# Mutating a nanobody against a nuclear receptor domain

The starting design was a 118-residue nanobody, modelled against a helix and nearby loops of a nuclear receptor domain-containing protein from Protostomia.

Target sequence: QLCVVCGDSSSGLHYGVLSCEACKAFFKRTVQGNIRYVCSSDGKCEITKKARRSCPACRMDKCLTMGMLREGSSL

Starting nanobody: QVQLQESGGGLVQPGGSLRLSCIASGRTLSDYSMGWFRQVPGKERTFVSGILWRSDTTYYVNSVKGRFTISRDRAKNTVYLQMNSLKPEDTAVYYCAAIDVSYYTYYWGQGTQVTVSS

The predicted pose of the binder on its target:
């Protein structure tokens, strides 16, 4: 099973989607900390296991677009 | 606040096609991601397709790749889902979603029924 965000090994469903522990933790701290990121490039950064930390703005956009929901939210 | 209105659902035979539309009002969608989700009775809504607000990069759940195409007309604040080669397992209520990246909040339409049956 692969993380829908970055393609790393998935440990199961987190926030409603197949995701890895790293993307789970990233999403959790971003939402809990109300953190805002700015992409320093063109907004099309590739999010892979190797490169996922290089653009947190694009990573978060992908988390949301793939359907990650904050804890306590329902679809 | 964003208000979403879907259209285009209906009854279609296996192998047929439908085009869903979702018109947003209330705010400009340039700062929102858009997506389509679907729900069968008794189950949670599941992701179908999404379009990244920043770059128009598209994503699809594996079961619809090659059959469904998401697109957006920014001038009309409208997102589309072209659904081809429809199968009975595509039967669901389809919801348009707008994702506010600033508040991590989904805004949902009322849903449109798609039924694929002989």
């Amino acid at each position: 099973q692969l993380c829908v965000v970055c393609g790393d090994s998935s440990s199961g469903l987190h926030y409603g989607v197949l995701s890895c522990e790293a993307c789970k933790a990233f999403f959790k701290r971003t939402v809990q900390g109300n953190i805002r990121y700015v992409c320093s490039s063109d907004g099309k950064c590739e999010i892979t296991k190797k490169a996922r930390r290089s653009c947190p703005a694009c990573r978060m956009d992908k988390c949301l677009t793939m359907g990650m929901l904050r804890e306590g939210s329902s679809l | 606040q964003v208000q979403l209105q879907e259209s285009g659902g209906g009854l279609v035979q296996p192998g047929g096609s439908l085009r869903l539309s979702c018109i947003a009002s209330g705010r400009t969608l340039s700062d929102y991601s858009m997506g389509w989700f679907r729900q069968v009775p008794g189950k949670e809504r599941t992701f179908v397709s999404g379009i990244l607000w920043r770059s128009d990069t598209t994503y699809y759940v594996n079961s619809v790749k090659g059959r469904f195409t998401i697109s957006r007309d920014r001038a009309k604040n409208t997102v589309y889902l072209q659904m081809n080669s429809l199968k009975p397992e595509d039967t669901a209520v389809y919801y348009c979603a707008a994702i506010d990246v600033s508040y991590y909040t989904y805004y949902w339409g009322q849903g449109t029924q798609v039924t694929v049956s002989s």

Residues are numbered sequentially along each chain, without an antibody numbering scheme. Every structure and effect described here came from a computed prediction of the interface, not from measurement.

The interface centred on the target's helical stretch from Met60 to Met66. From the nanobody's CDR1, Ser33 hydrogen-bonded to Thr65. In CDR2, Leu52 and Arg54 met Asp61, while Tyr59 lay across Lys62, Thr65 and Met66. CDR3 covered Leu64 and reached the loops on either side, at Arg36 and Leu69. Framework residues added contacts with Thr65, Met66, Gly67 and Leu75.

Each candidate was made from, and compared with, the best design so far, called the template.

## Y106V

Y106V, in CDR3, left predicted binding about unchanged. Tyr106 had hydrogen-bonded to the backbone of the target's Leu64 and Met68 and rested against Gly67, Met68 and Leu69. Valine kept only the Leu69 contact. Small gains elsewhere, including a bond from the nanobody's Ser33 to the target's Asp61, may have compensated. The template stayed.

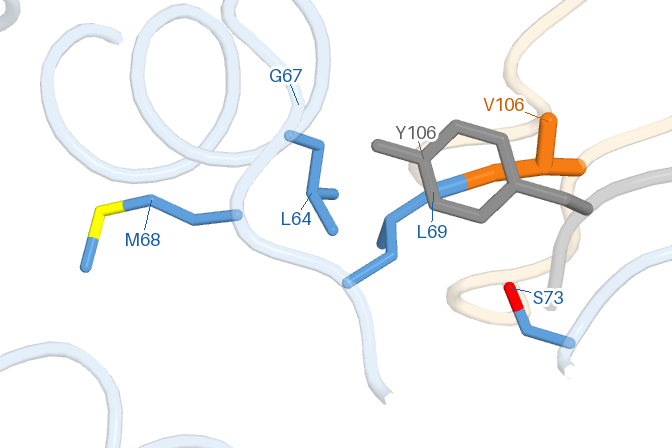
Y106V beside the target's Leu64, Gly67, Met68 and Leu69, with the old side chain gray, the new one orange and target residues blue. Dashes in these pictures mark polar contacts in a single prediction; the text goes by what most predictions agree on, which may be fewer bonds.

## S102E

S102E was predicted to be harmless, though no improvement, and was not kept. Ser102 in CDR3 had bonded to the target's Arg36 through its backbone. Glutamate only grazed that arginine, so the opposite charges never formed a steady pair.

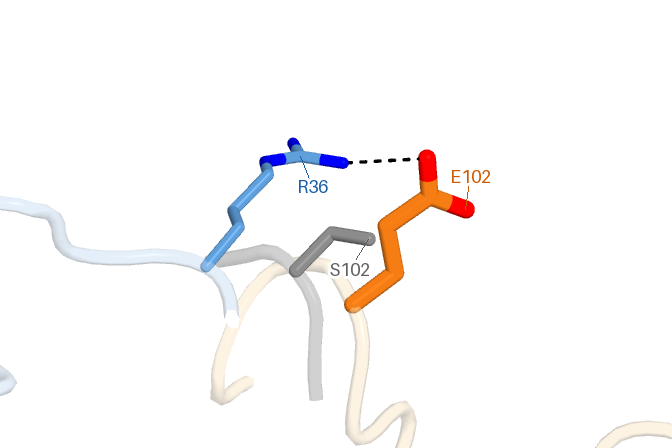
S102E next to the target's Arg36.

## L52F

The L52F candidate ranked lower and was dropped. Leu52 in CDR2 had leaned on the target's Asp61, and with phenylalanine the complex could not be placed reliably. A bulky, nonpolar ring was plausibly a poor neighbour for a carboxylate.

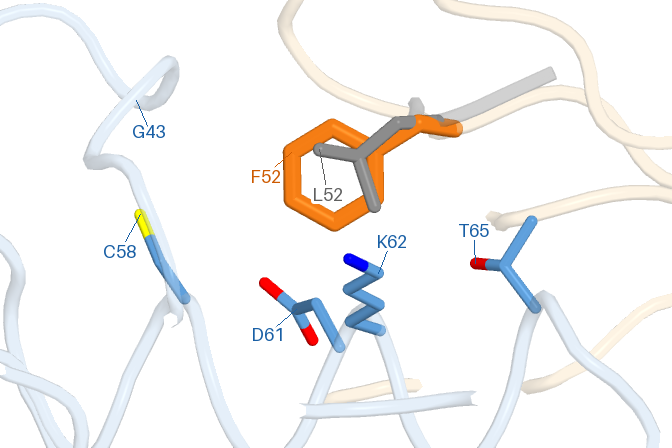
L52F among the target's Gly43, Cys58, Asp61, Lys62 and Thr65.

## G50R and Y59I

Together, G50R and Y59I were computed to be strongly unfavorable. In CDR2, Gly50 had just brushed the target's Thr65, and Tyr59 had covered Lys62, Thr65 and Met66. No trustworthy arrangement emerged. Arginine may have crowded the helix, or isoleucine may have covered too little of it. Both were discarded.

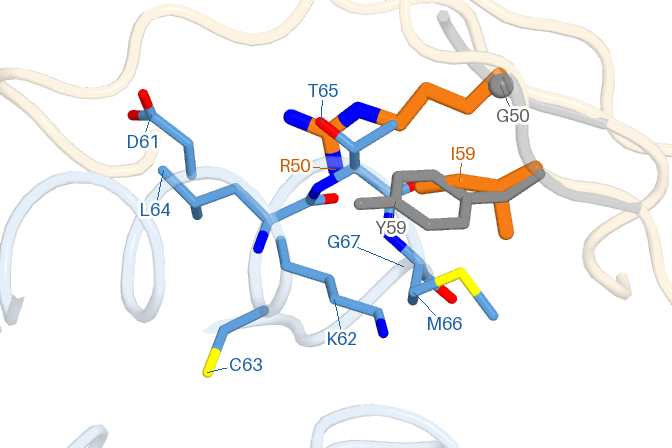
G50R and Y59I near the target's Asp61 to Gly67, with the variant laid onto the earlier design's pose.

## L52W

L52W was predicted to destabilize the complex and was rejected. Replacing the leucine beside the target's Asp61 again left the docking uncertain. As with phenylalanine, a large, rigid ring apparently suited this polar spot badly.

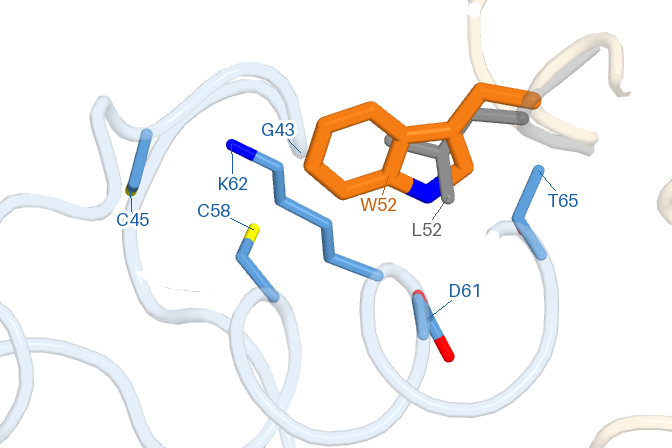
L52W surrounded by the target's Gly43, Cys45, Cys58, Asp61, Lys62 and Thr65.

## G50S and I99P

Predicted binding was reduced by G50S with I99P, so neither was kept. Gly50 had sat near the target's Thr65, and Ile99 in CDR3 against Leu64. The new contacts could not be read with confidence. Even serine may have been too large at position 50, but proline could equally have distorted the base of CDR3.

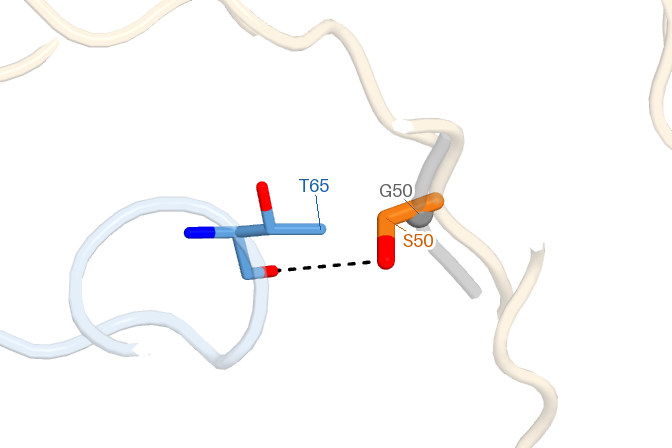
G50S beside the target's Thr65.

## Y106M

With Y106M, the candidate ranked about level with the template, which remained in place. Like valine, methionine touched the target's Leu69 and gave up the bonds to the backbone of Leu64 and Met68. The tyrosine therefore seemed dispensable.

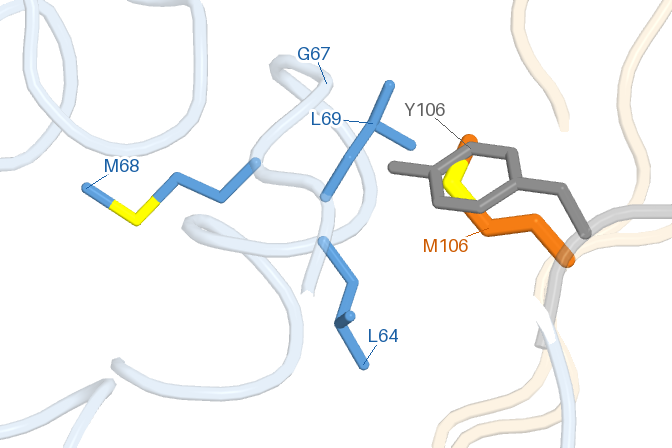
Y106M with the target's Leu64, Gly67, Met68 and Leu69.

## S55G and S102Q

The pairing of S55G and S102Q was computed to be neutral and was not adopted. Glycine in CDR2 loosened the contact Ser55 had made with the target's Lys44. Gln102 preserved the backbone bond to Arg36, which needs no particular side chain.

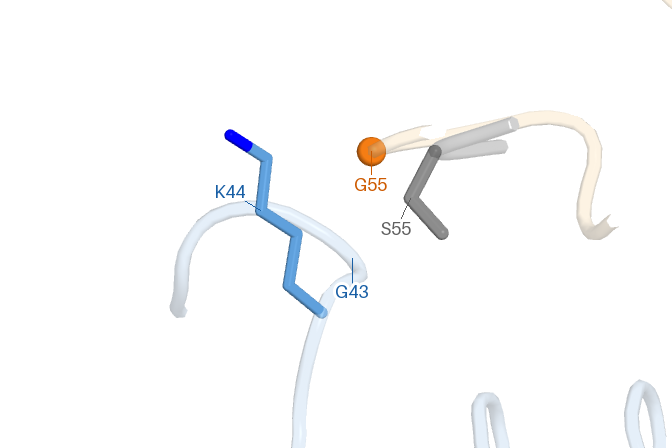
S55G near the target's Gly43 and Lys44.

## G50Y and S102D

G50Y plus S102D ranked far lower and was set aside. The template had Gly50 close to the target's Thr65 and Ser102 bonded to Arg36, whereas the candidate had no dependable placement. Since position 102 had tolerated glutamate, crowding by Tyr50 was the likelier cause, though it was not tested alone.

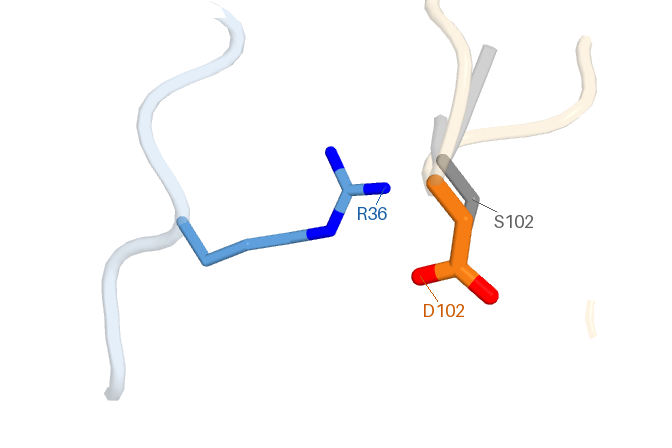
S102D beside the target's Arg36.

## L52R

L52R was predicted to be helpful. Where leucine had merely touched the target's Asp61, arginine formed a salt bridge with it, hydrogen-bonded to the backbone of Cys45 and lay against Thr65. A flexible, positively charged side chain probably offered this polar site what the aromatic rings could not. This candidate became the template.

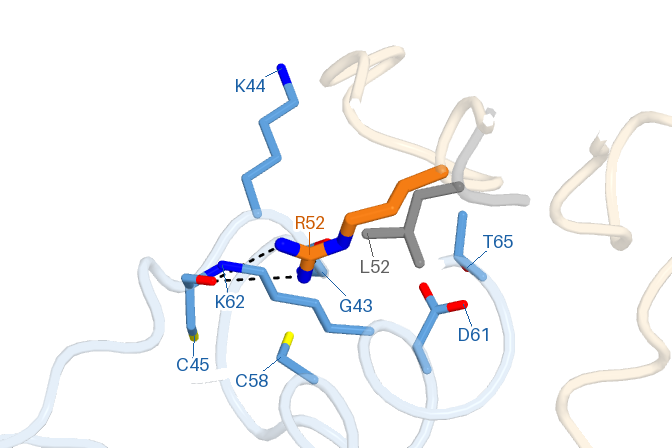
L52R among the target's Gly43, Lys44, Cys45, Cys58, Asp61, Lys62 and Thr65.

## T28S

T28S, in CDR1, was computed to be unfavorable and was not retained. Neither threonine nor serine made lasting contact with the target. The nanobody's Arg52 lost its hold on the target's Cys45 and Thr65, but the contacts did not explain how removing a distant methyl group would cause that.

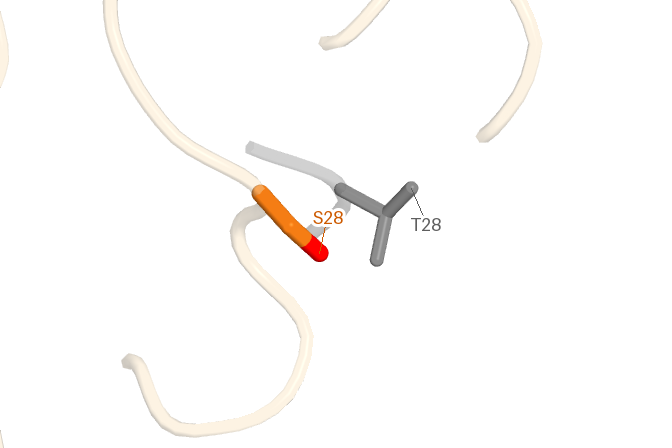
T28S, with no target residue close enough to be drawn.

## Y103D

Predicted binding improved with Y103D, which was carried forward. Tyr103 in CDR3 had rested against the target's Arg36. Aspartate kept that contact and added a hydrogen bond through its backbone. Its negative charge may have suited the arginine, although no salt bridge appeared. The framework's Phe37 and Phe47 also gained contacts with the target's Leu69 and Thr65, respectively.

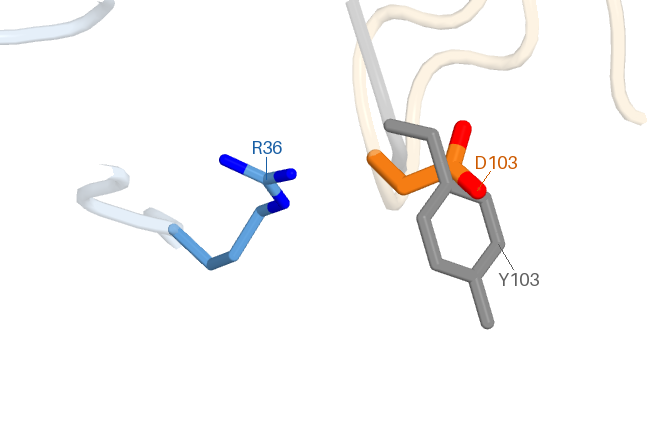
Y103D next to the target's Arg36.

## M34N, W53H, S55E and I99F

The combination of M34N, W53H, S55E and I99F was predicted to be harmful, and the template stood. Asn34 in CDR1 lost methionine's faint contact with the target's Thr65, while His53 in CDR2, like tryptophan, only skimmed Asp61. Glu55 still touched Lys44, and Phe99 still touched Leu64. Met34 normally points into a nanobody's core, so a polar replacement may have unsettled it, but no single mutation could be blamed.

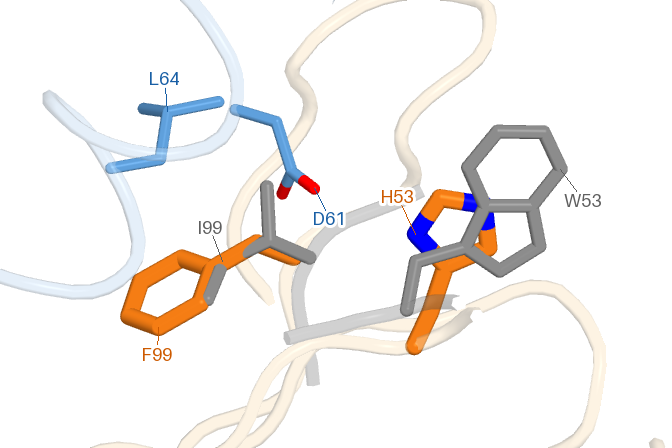
I99F and W53H with the target's Asp61 and Leu64.

## L29I, R54K, D103R and Y106H

A candidate carrying L29I, R54K, D103R and Y106H ranked higher and became the template. Position 29 in CDR1 stayed clear of the target. Lys54 touched the target's Asp42, a plausible charge match, where arginine had lain on Gly43 and Lys44. Arg103 left Arg36 and came only faintly near Arg70. His106 kept contact with Leu64 and Leu69, with a backbone hydrogen bond to Leu64 instead of Met68.

The credit could not be divided, but the result suggested that an acid at position 103 was not essential.

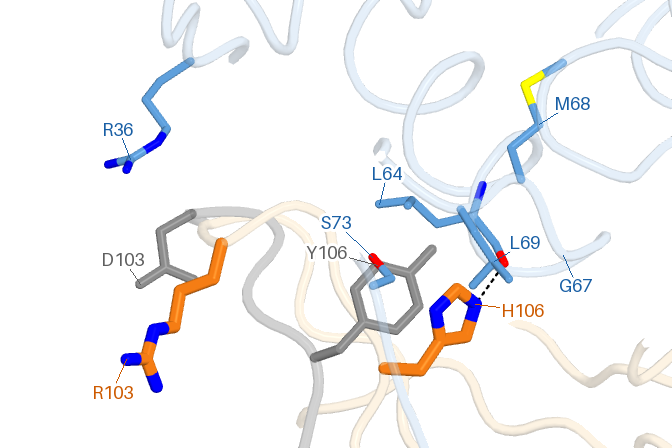
Y106H and D103R near the target's Arg36, Leu64, Gly67, Met68 and Leu69.

## W53R and S102G

W53R with S102G was predicted to stabilize the complex, and both were kept. Arg53 had no more than tryptophan's glancing contact with the target's Asp61, and Gly102 retained the backbone bond to Arg36. Nearby, the nanobody's Lys54 gained contact with the target's Lys44, and Val101 with Met60. Extra positive charge near Asp61 or a more pliable CDR3 could have helped, though the contacts settled neither idea.

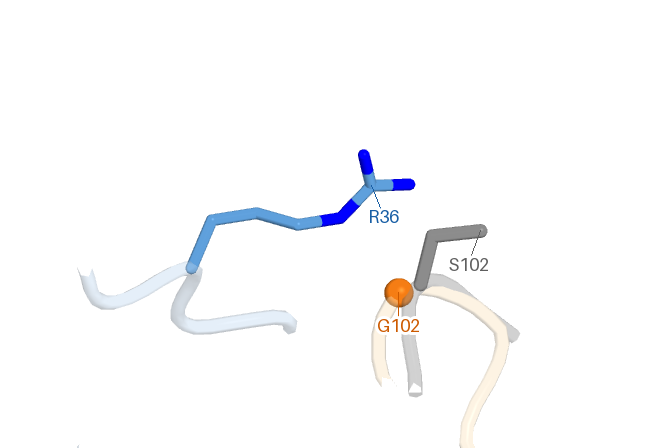
S102G beside the target's Arg36.

## R52K, R53L, Y59D and G102P

Predicted binding was sharply reduced by R52K, R53L, Y59D and G102P, and all were rejected. In this template Arg52 had only loose contacts, whereas Lys52 formed a salt bridge with the target's Asp61 and bonded to the backbone of Gly43. Leu53 lost its faint touch on Asp61, and Pro102 kept the bond to Arg36.

Asp59 hardly reached Lys62, where tyrosine had covered Lys62, Thr65 and Met66. That lost surface was a plausible cause, although it was not isolated. A new salt bridge was evidently no guarantee of a better prediction.

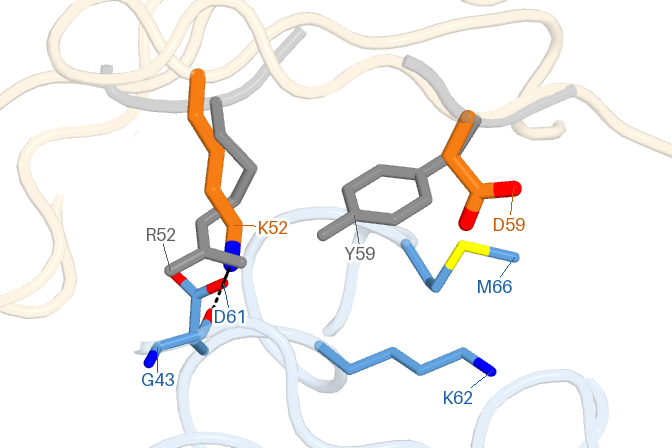
R52K and Y59D with the target's Gly43, Asp61, Lys62 and Met66, with the old binder laid onto the new pose.

## The resulting design

The best design was the template produced by W53R and S102G. Relative to the start, it carried L29I, L52R, W53R, R54K, S102G, Y103R and Y106H. It ranked far higher than the starting nanobody, with a predicted interface of moderate confidence.

Final nanobody: QVQLQESGGGLVQPGGSLRLSCIASGRTISDYSMGWFRQVPGKERTFVSGIRRKSDTTYYVNSVKGRFTISRDRAKNTVYLQMNSLKPEDTAVYYCAAIDVGRYTHYWGQGTQVTVSS

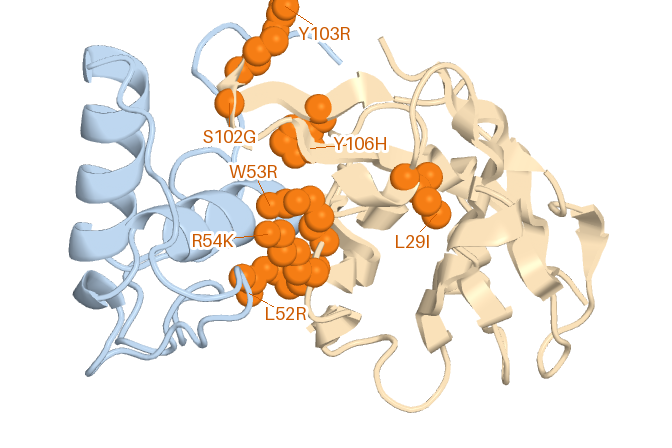
The whole final complex, with the target pale blue, the nanobody pale orange and side chains that differ from the start as orange spheres.

## What the target wants from a binder

The predictions favored covering the target's Met60 to Met66 helix with nonpolar and aromatic side chains. The nanobody's Ile99 and Val101 lay on Leu64, Tyr59 and Phe47 on Met66, and Tyr104 between Met60 and the Thr30 to Ile35 region. Framework Arg45 and Trp108 extended the interface to Leu75.

Around the target's Asp61, they favored polar partners: a hydrogen bond from Ser33, and arginine at position 52, although its salt bridge did not stay firm in the final model. The target's Arg36 was held through the nanobody's backbone, with glycine sufficient at position 102. Position 106 accepted aliphatic or aromatic side chains near Leu69.

The predictions argued against aromatic rings at position 52 and against T28S. Enlarging Gly50 or replacing Tyr59 also looked risky: every candidate that did so ranked lower, though always with other mutations present.